# Swaps in a nanobody designed against a DUF5675 protein

Target, a DUF5675 domain-containing protein from Flavobacteriaceae: MLMLKRIYLATAVHGELTLNGKHIAYTIELPWQDNKKRISCVPEGIYVLRKRYSEKFKWYFVLLDVPNRNCILIHPANDAQKELQGCIAPVTQFTAEGKGTESRKTMQKLTNALEPYRINRQIKLCITSNTSENEKQ

Starting nanobody (VHH): ELQLVESGGGLVQAGGSLTVSCAASGDILDIDKLGWSRQAPGKERELVAEISVLDRIKYADTVKGRFTISRDNAKNTLYLQMNSLKPEDTAMYYCAAYIEEAGGEYVHWGQGTQVTVSG

Structure prediction before any mutation:
Amino acid sequence: MLMLKRIYLATAVHGELTLNGKHIAYTIELPWQDNKKRISCVPEGIYVLRKRYSEKFKWYFVLLDVPNRNCILIHPANDAQKELQGCIAPVTQFTAEGKGTESRKTMQKLTNALEPYRINRQIKLCITSNTSENEKQ
Amino acid sequence: ELQLVESGGGLVQAGGSLTVSCAASGDILDIDKLGWSRQAPGKERELVAEISVLDRIKYADTVKGRFTISRDNAKNTLYLQMNSLKPEDTAMYYCAAYIEEAGGEYVHWGQGTQVTVSG
């Protein structure tokens, strides 16, 4: 089970990805803004990931069936405000709110770690937190 | 090379029923959603129905309760059962496969099958 546990901050969301309880990566996202396109992280829930390739990102993942959103990805980025429009970026460590390091290396680590657990080229991601809906804003 | 081939279109009387089919072949494992859209002469193409690989279904308001989208994964075939057909349903019906990528959503279209509702 791939789990993303979020902490909602003023200008970003920080998170931790675990696979079967073991740490894989930290994450950065845009803050929660009521699922508004291009400015908000996506809702909590369970999503199916599909692996894809581009020259820009190399291997990355797409989250399927995100409510009212399209093309929500897990892809490399070190700065959520500058580089994300609702996607999720894995990082090795945080350097400031919404910023981290070595996202491309971390993305490669994540891709390799998930490959044995994919079924029909898919794996489930559970996004959760201990934060109530009112506290996300 | 993803290919989509529609079939089953034809002439039907108002109030009648018709099923159109779409056979998918080639690189089908990357498809995120399948759907039907239609285009009448002089009008823009409009979404009729779609189904995701997770079986989430959406319908256009104009067809809800009358049309049913379904798929058969063993045959890689998408269906649209159209009941209580009206002259306003007359259109070229296109099968679509949607793939979400880093650069945006990509749509593969079939060539279409004509549905004509008389009366």

The site on the target spans strand residues V48, R50, R52, F57 and Y60 and loop residues L64, D65, N70 and C71. In the starting design, the binder's CDR1 lies along the arginines, CDR2 meets target V48 and D65, and CDR3 reaches target F57, Y60, N70 and C71.

Every structure and binding outcome here is computed, and none comes from measurement. Numbering is sequential along each chain, not by an antibody scheme, and residues below are the binder's unless assigned to the target. Each variant is built on the current lead, the best design up to that point.

## D55G + V107T

Carrying D55G + V107T, the binder is predicted to bind far better than the starting design, and it becomes the current lead. Neither position 55 in CDR2 nor 107 in CDR3 holds a stable contact with the target, before or after. Elsewhere, D27 gains a salt bridge with target R121, while D30 and I31 lose backbone hydrogen bonds to target R52 and R50, respectively.

These contacts do not readily explain the gain. Glycine may ease the CDR2 turn or remove an unfavorable charge from a loop facing target D65, but neither swap is tested alone.

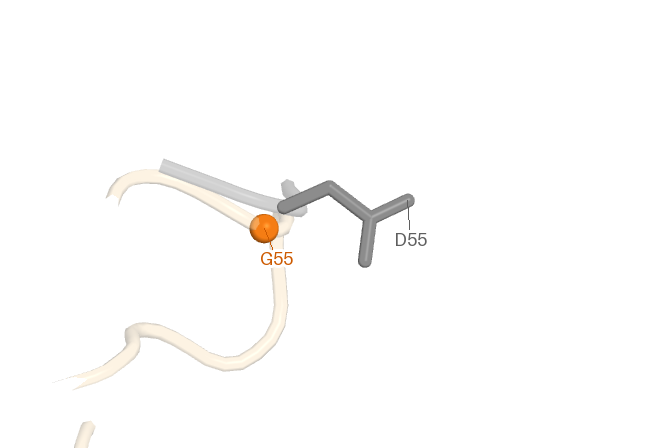
D55G, with no target residue near enough to draw; close-ups show the old side chain in gray, the new in orange and target residues in blue. These views use one predicted model apiece and draw its polar contacts as dashes; the description keeps to bonds found in a majority of the models.

## I31V + D32R

I31V + D32R is predicted to weaken binding greatly and is not kept. In the lead's CDR1, I31 only grazes target R50, whereas D32 forms salt bridges with target R50 and R52 and rests against target L64. The variant cannot be placed reliably on the target. A likely cause is the charge reversal, which would set an arginine against the target's own arginines.

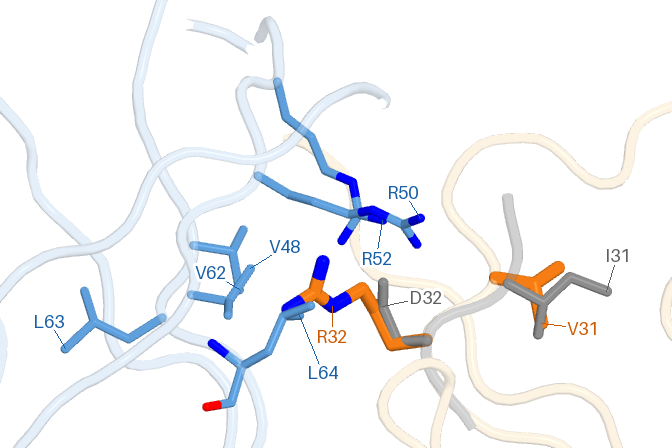
I31V + D32R laid onto the earlier design's pose, with target R50, R52 and L64 among the residues drawn.

## L29S + R56K + E101R + T107V

The L29S + R56K + E101R + T107V variant is expected to gain affinity, and it becomes the current lead. S29 keeps leucine's backbone hydrogen bond to target R50. K56 still lies against target D65, though without arginine's hydrogen bond to that residue's backbone. Position 101 remains at the fringe of target Y60 and C71, and the restored V107 makes no lasting contact.

D30 and I31 regain their backbone hydrogen bonds to target R52 and R50, while D27 and D30 lose salt bridges with target R121. CDR1 may sit better along the strand, though no single swap can be credited.

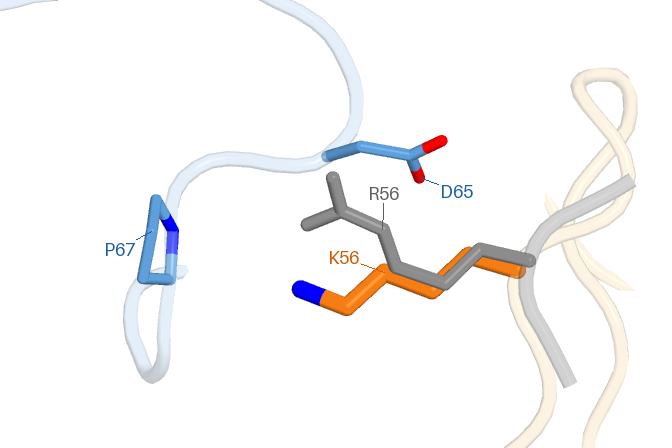
R56K beside target D65 and P67.

## G55D + K56R + R101E + V107T

With G55D + K56R + R101E + V107T, predicted binding is impaired relative to the current lead, which stays in place. R56 recovers the hydrogen bond to the backbone of target D65, position 101 remains peripheral, and 55 and 107 still lack stable contacts. The contacts do not account for the loss. The variant is more negatively charged, which may be unfavorable where CDR2 approaches target D65.

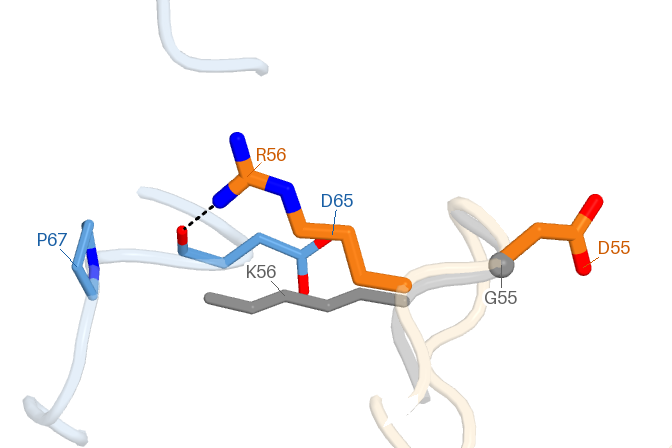
G55D + K56R with target D65 and P67.

## D30S + I31F + I99L + R101N

D30S + I31F + I99L + R101N weakens computed binding and is set aside. The backbone hydrogen bond at position 30 moves from target R52 to R50, and F31 retains isoleucine's backbone bond to target R50. In CDR3, L99 presses against target R52, which I99 only brushed, while N101 stays marginal. The added packing does not make the combination favorable; a shifted CDR1 or the loss of R101 may outweigh it.

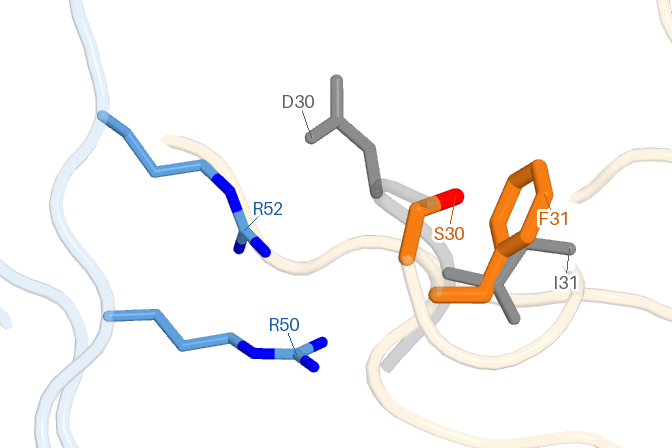
D30S + I31F beside target R50 and R52.

## I31V + R101L

The I31V + R101L variant is expected to keep roughly the affinity of the current lead and does not replace it. V31 preserves the backbone hydrogen bond to target R50. L101, like arginine, skims target Y60 and C71, and it also comes near target R52. Neither side chain appears central to the interface. The tolerance of valine here also points to D32R as the main problem in I31V + D32R.

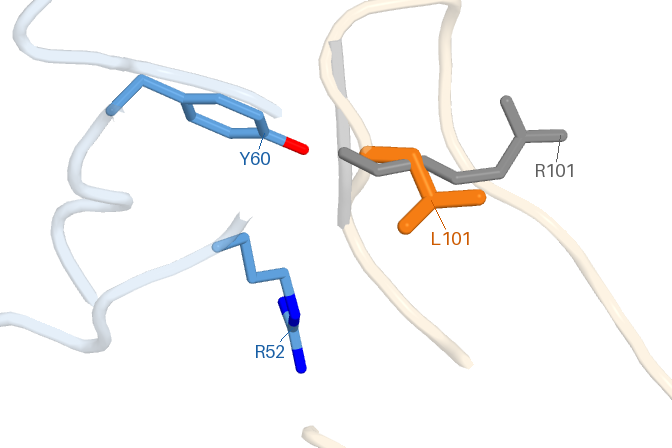
R101L beside target R52 and Y60.

## D30E + D32N

Carrying D30E + D32N, the binder is severely impaired in modelled binding, and the lead stands. E30 keeps the backbone hydrogen bond to target R52 and adds packing against it. N32 hydrogen-bonds to target R52 but gives up aspartate's salt bridges and its contact with target L64. Hydrogen bonds also disappear between I31 and target R50, K33 and target N70, and E100 and target R52.

Asparagine is close to aspartate in size but neutral, suggesting that charge matters at position 32, although D30E may contribute.

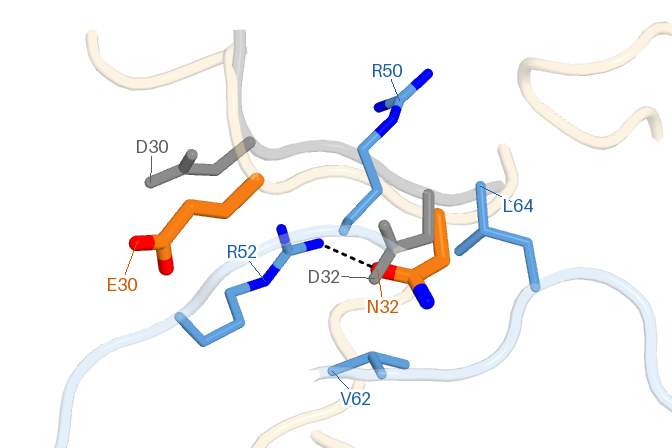
D30E + D32N with target R50, R52, V62 and L64.

## S29N + S52D

S29N + S52D is predicted to weaken binding sharply and is dropped. In the lead, S29 makes a backbone hydrogen bond to target R50, and S52 in CDR2 hydrogen-bonds to target D65. No dependable complex emerges for the variant. S52D is the more plausible cause, since it replaces a hydrogen-bond donor with a carboxylate facing another carboxylate.

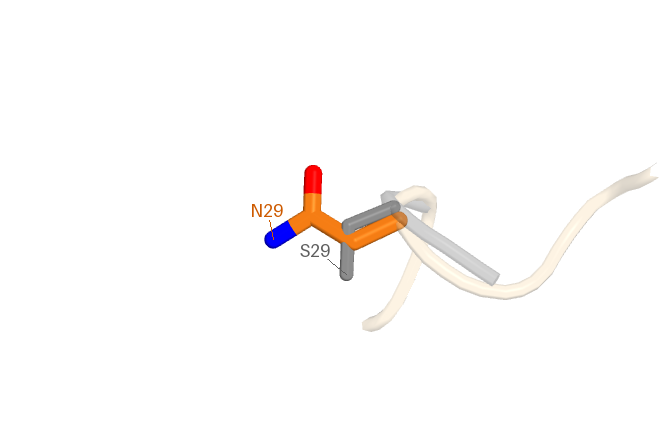
S29N laid onto the earlier design's pose, with no target residue near enough to draw.

## K33G + G104W

The K33G + G104W variant is expected to lose much of its affinity and is not carried forward. In the lead, K33 in CDR1 hydrogen-bonds to target N70, and G104 in CDR3 lightly contacts target C71. The variant's placement is uncertain. Glycine removes the lysine side chain, while tryptophan could crowd the interface or distort CDR3; either might explain the loss.

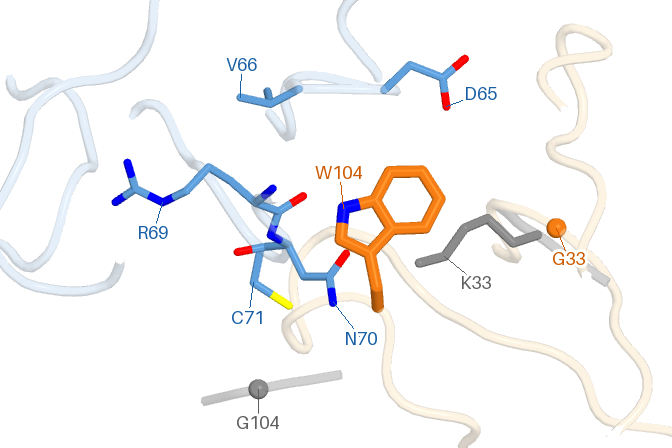
K33G + G104W laid onto the earlier design's pose, with target D65, V66, R69, N70 and C71.

## D30S + D32F

With D30S + D32F, predicted binding falls far below that of the current lead, which is retained. No reliable binding arrangement is found. Serine could in principle keep a backbone bond like that of D30 to target R52, but phenylalanine cannot replace the salt bridges of D32. Nearby target L64 is apparently not enough to make this a hydrophobic position.

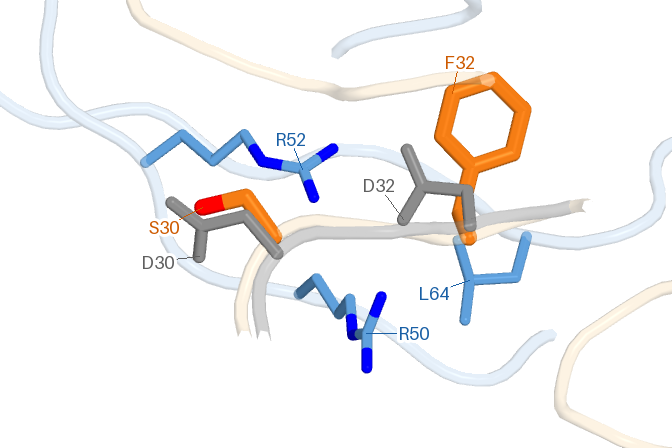
D30S + D32F laid onto the earlier design's pose, with target R50, R52 and L64.

## D32G + G104D

D32G + G104D greatly weakens computed binding and is discarded. The variant has no well-defined position on the target. Glycine removes the carboxylate that pairs with target R50 and R52, and an aspartate at 104, formerly at the edge of target C71, does not compensate. The location of the charge seems to matter, although losing G104 may carry its own cost.

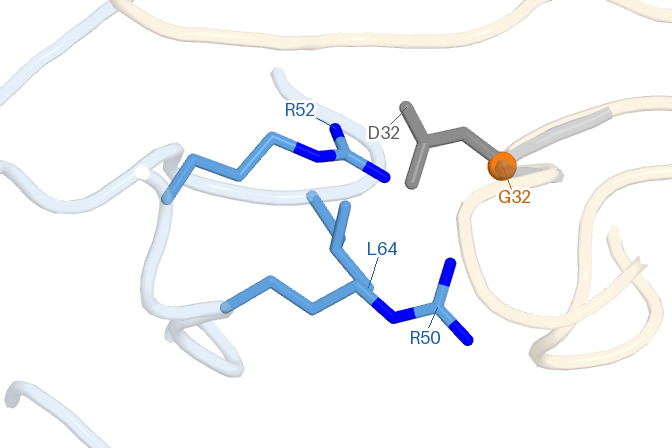
D32G laid onto the earlier design's pose, with target R50, R52 and L64.

## I31F + R101N

The I31F + R101N variant is expected to lose affinity, leaving the lead unchanged. F31 keeps the backbone hydrogen bond to target R50, and N101 turns a glancing contact with target Y60 into a hydrogen bond. D30 shifts its backbone bond from target R52 to R50 and gains a salt bridge with target R121, while K33 loses its bond to target N70.

The same backbone shift appears in the earlier variant containing both swaps. The bulky F31 may displace CDR1, but its effect is not separated from that of N101.

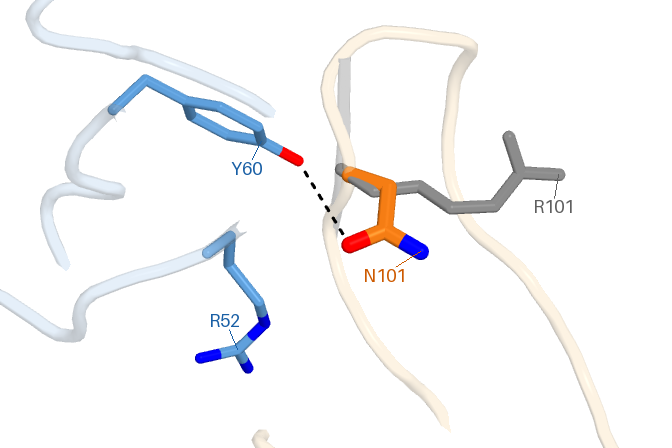
R101N beside target R52 and Y60.

## L54K + E105N

Carrying L54K + E105N, the binder is predicted to bind far worse, and neither swap is kept. In the lead, L54 in CDR2 nestles against target V48, L64 and D65, while E105 in CDR3 only borders target N70 and C71. The variant cannot be positioned with confidence. Lysine probably suits this largely nonpolar patch poorly, even with an acid nearby.

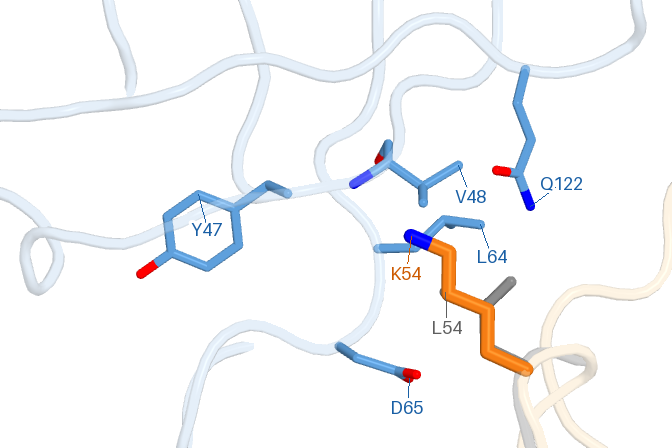
L54K laid onto the earlier design's pose, with target Y47, V48, L64, D65 and Q122.

## K33R + L54N + I99E + R101G

K33R + L54N + I99E + R101G is predicted to weaken binding severely, so the lead holds. The swaps alter the hydrogen-bond partner of target N70, the leucine against target V48 and L64, and peripheral CDR3 positions. The resulting complex is too uncertain to read. A polar residue at 54 is again a plausible cause, though the other swaps may share responsibility.

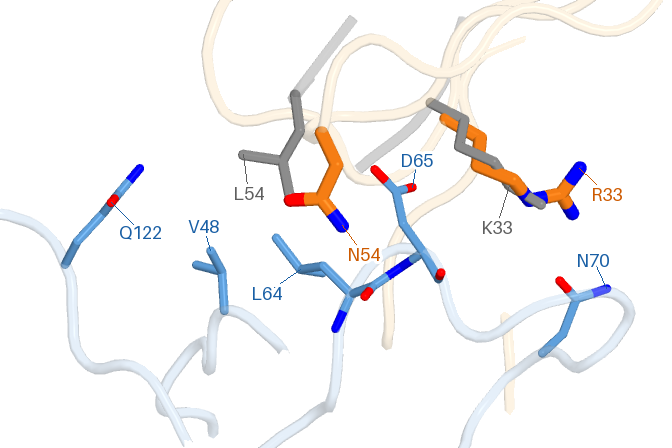
K33R + L54N laid onto the earlier design's pose, with target V48, L64, D65, N70 and Q122.

## K33R + L54V

The K33R + L54V variant is expected to lose affinity and is not adopted. R33 loses lysine's hydrogen bond to target N70 and merely brushes target D65 and N70. V54 still meets target V48 but no longer packs against target L64 or D65. The loss is milder than in the variants with K54 or N54, consistent with valine being suitably nonpolar but too short.

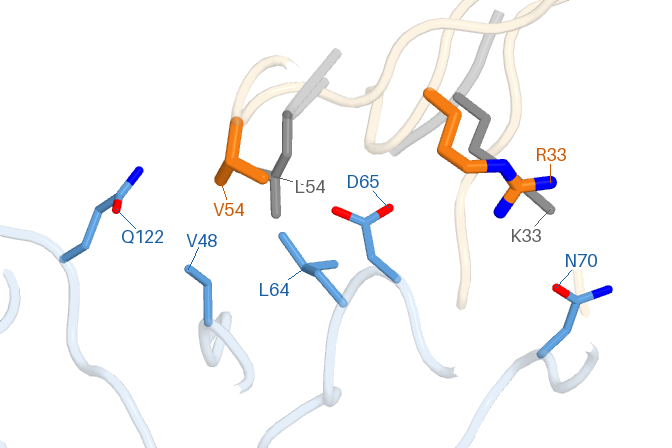
K33R + L54V with target V48, L64, D65, N70 and Q122.

## D32W + K56R + I99Y + R101Y

With D32W + K56R + I99Y + R101Y, modelled binding is greatly impaired, and the current lead remains. The variant finds no convincing placement. Tryptophan removes the charge that pairs with target R50 and R52, while the tyrosines add rings where I99 and R101 made only light contact. Arginine at 56 lies against target D65 in earlier designs, so D32W is the likelier cause.

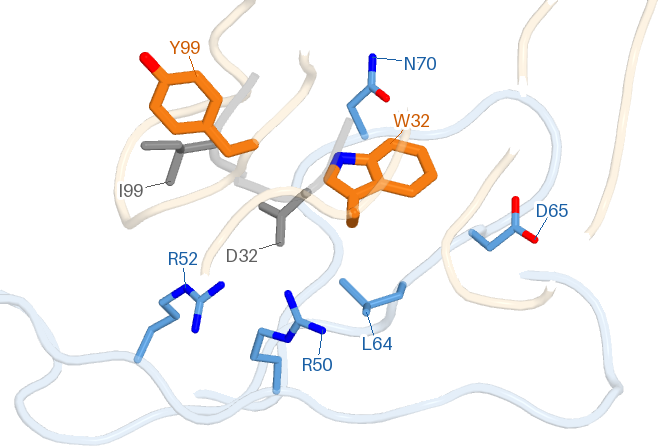
D32W + I99Y with target R50, R52, L64, D65 and N70.

## Final design and the target's preferences

The best design carries L29S + D55G + R56K + E101R and is predicted to bind far better than the start, with a confidently modelled interface.

Final sequence: ELQLVESGGGLVQAGGSLTVSCAASGDISDIDKLGWSRQAPGKERELVAEISVLGKIKYADTVKGRFTISRDNAKNTLYLQMNSLKPEDTAMYYCAAYIERAGGEYVHWGQGTQVTVSG

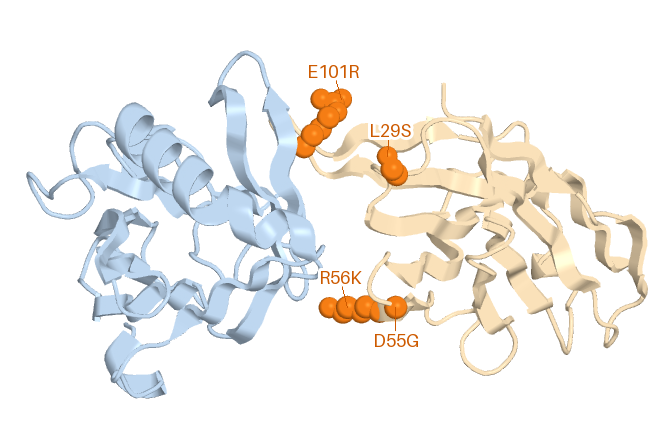
The final complex, with the target in pale blue, the binder in pale orange and side chains that differ from the start as orange spheres.

The predictions favor aspartate at 32, paired with target R50 and R52. Every variant replacing it fares far worse, although each carries other swaps too. Around it, they favor backbone hydrogen bonds from positions 29 to 31, isoleucine or valine at 31, and lysine at 33 to reach target N70.

In CDR2, they favor a small hydrogen-bond donor at 52 for target D65 and leucine at 54 across target V48 and L64. In CDR3, E100 engages target R52, N70 and C71, and A102 fits against target F57 and Y60; neither is varied, so their best side chains are unknown.

The predicted gains come from grouped swaps around this core that leave it intact. The predictions argue against removing the charge at 32, an acid at 52, a polar or shorter residue at 54, and I31F together with R101N.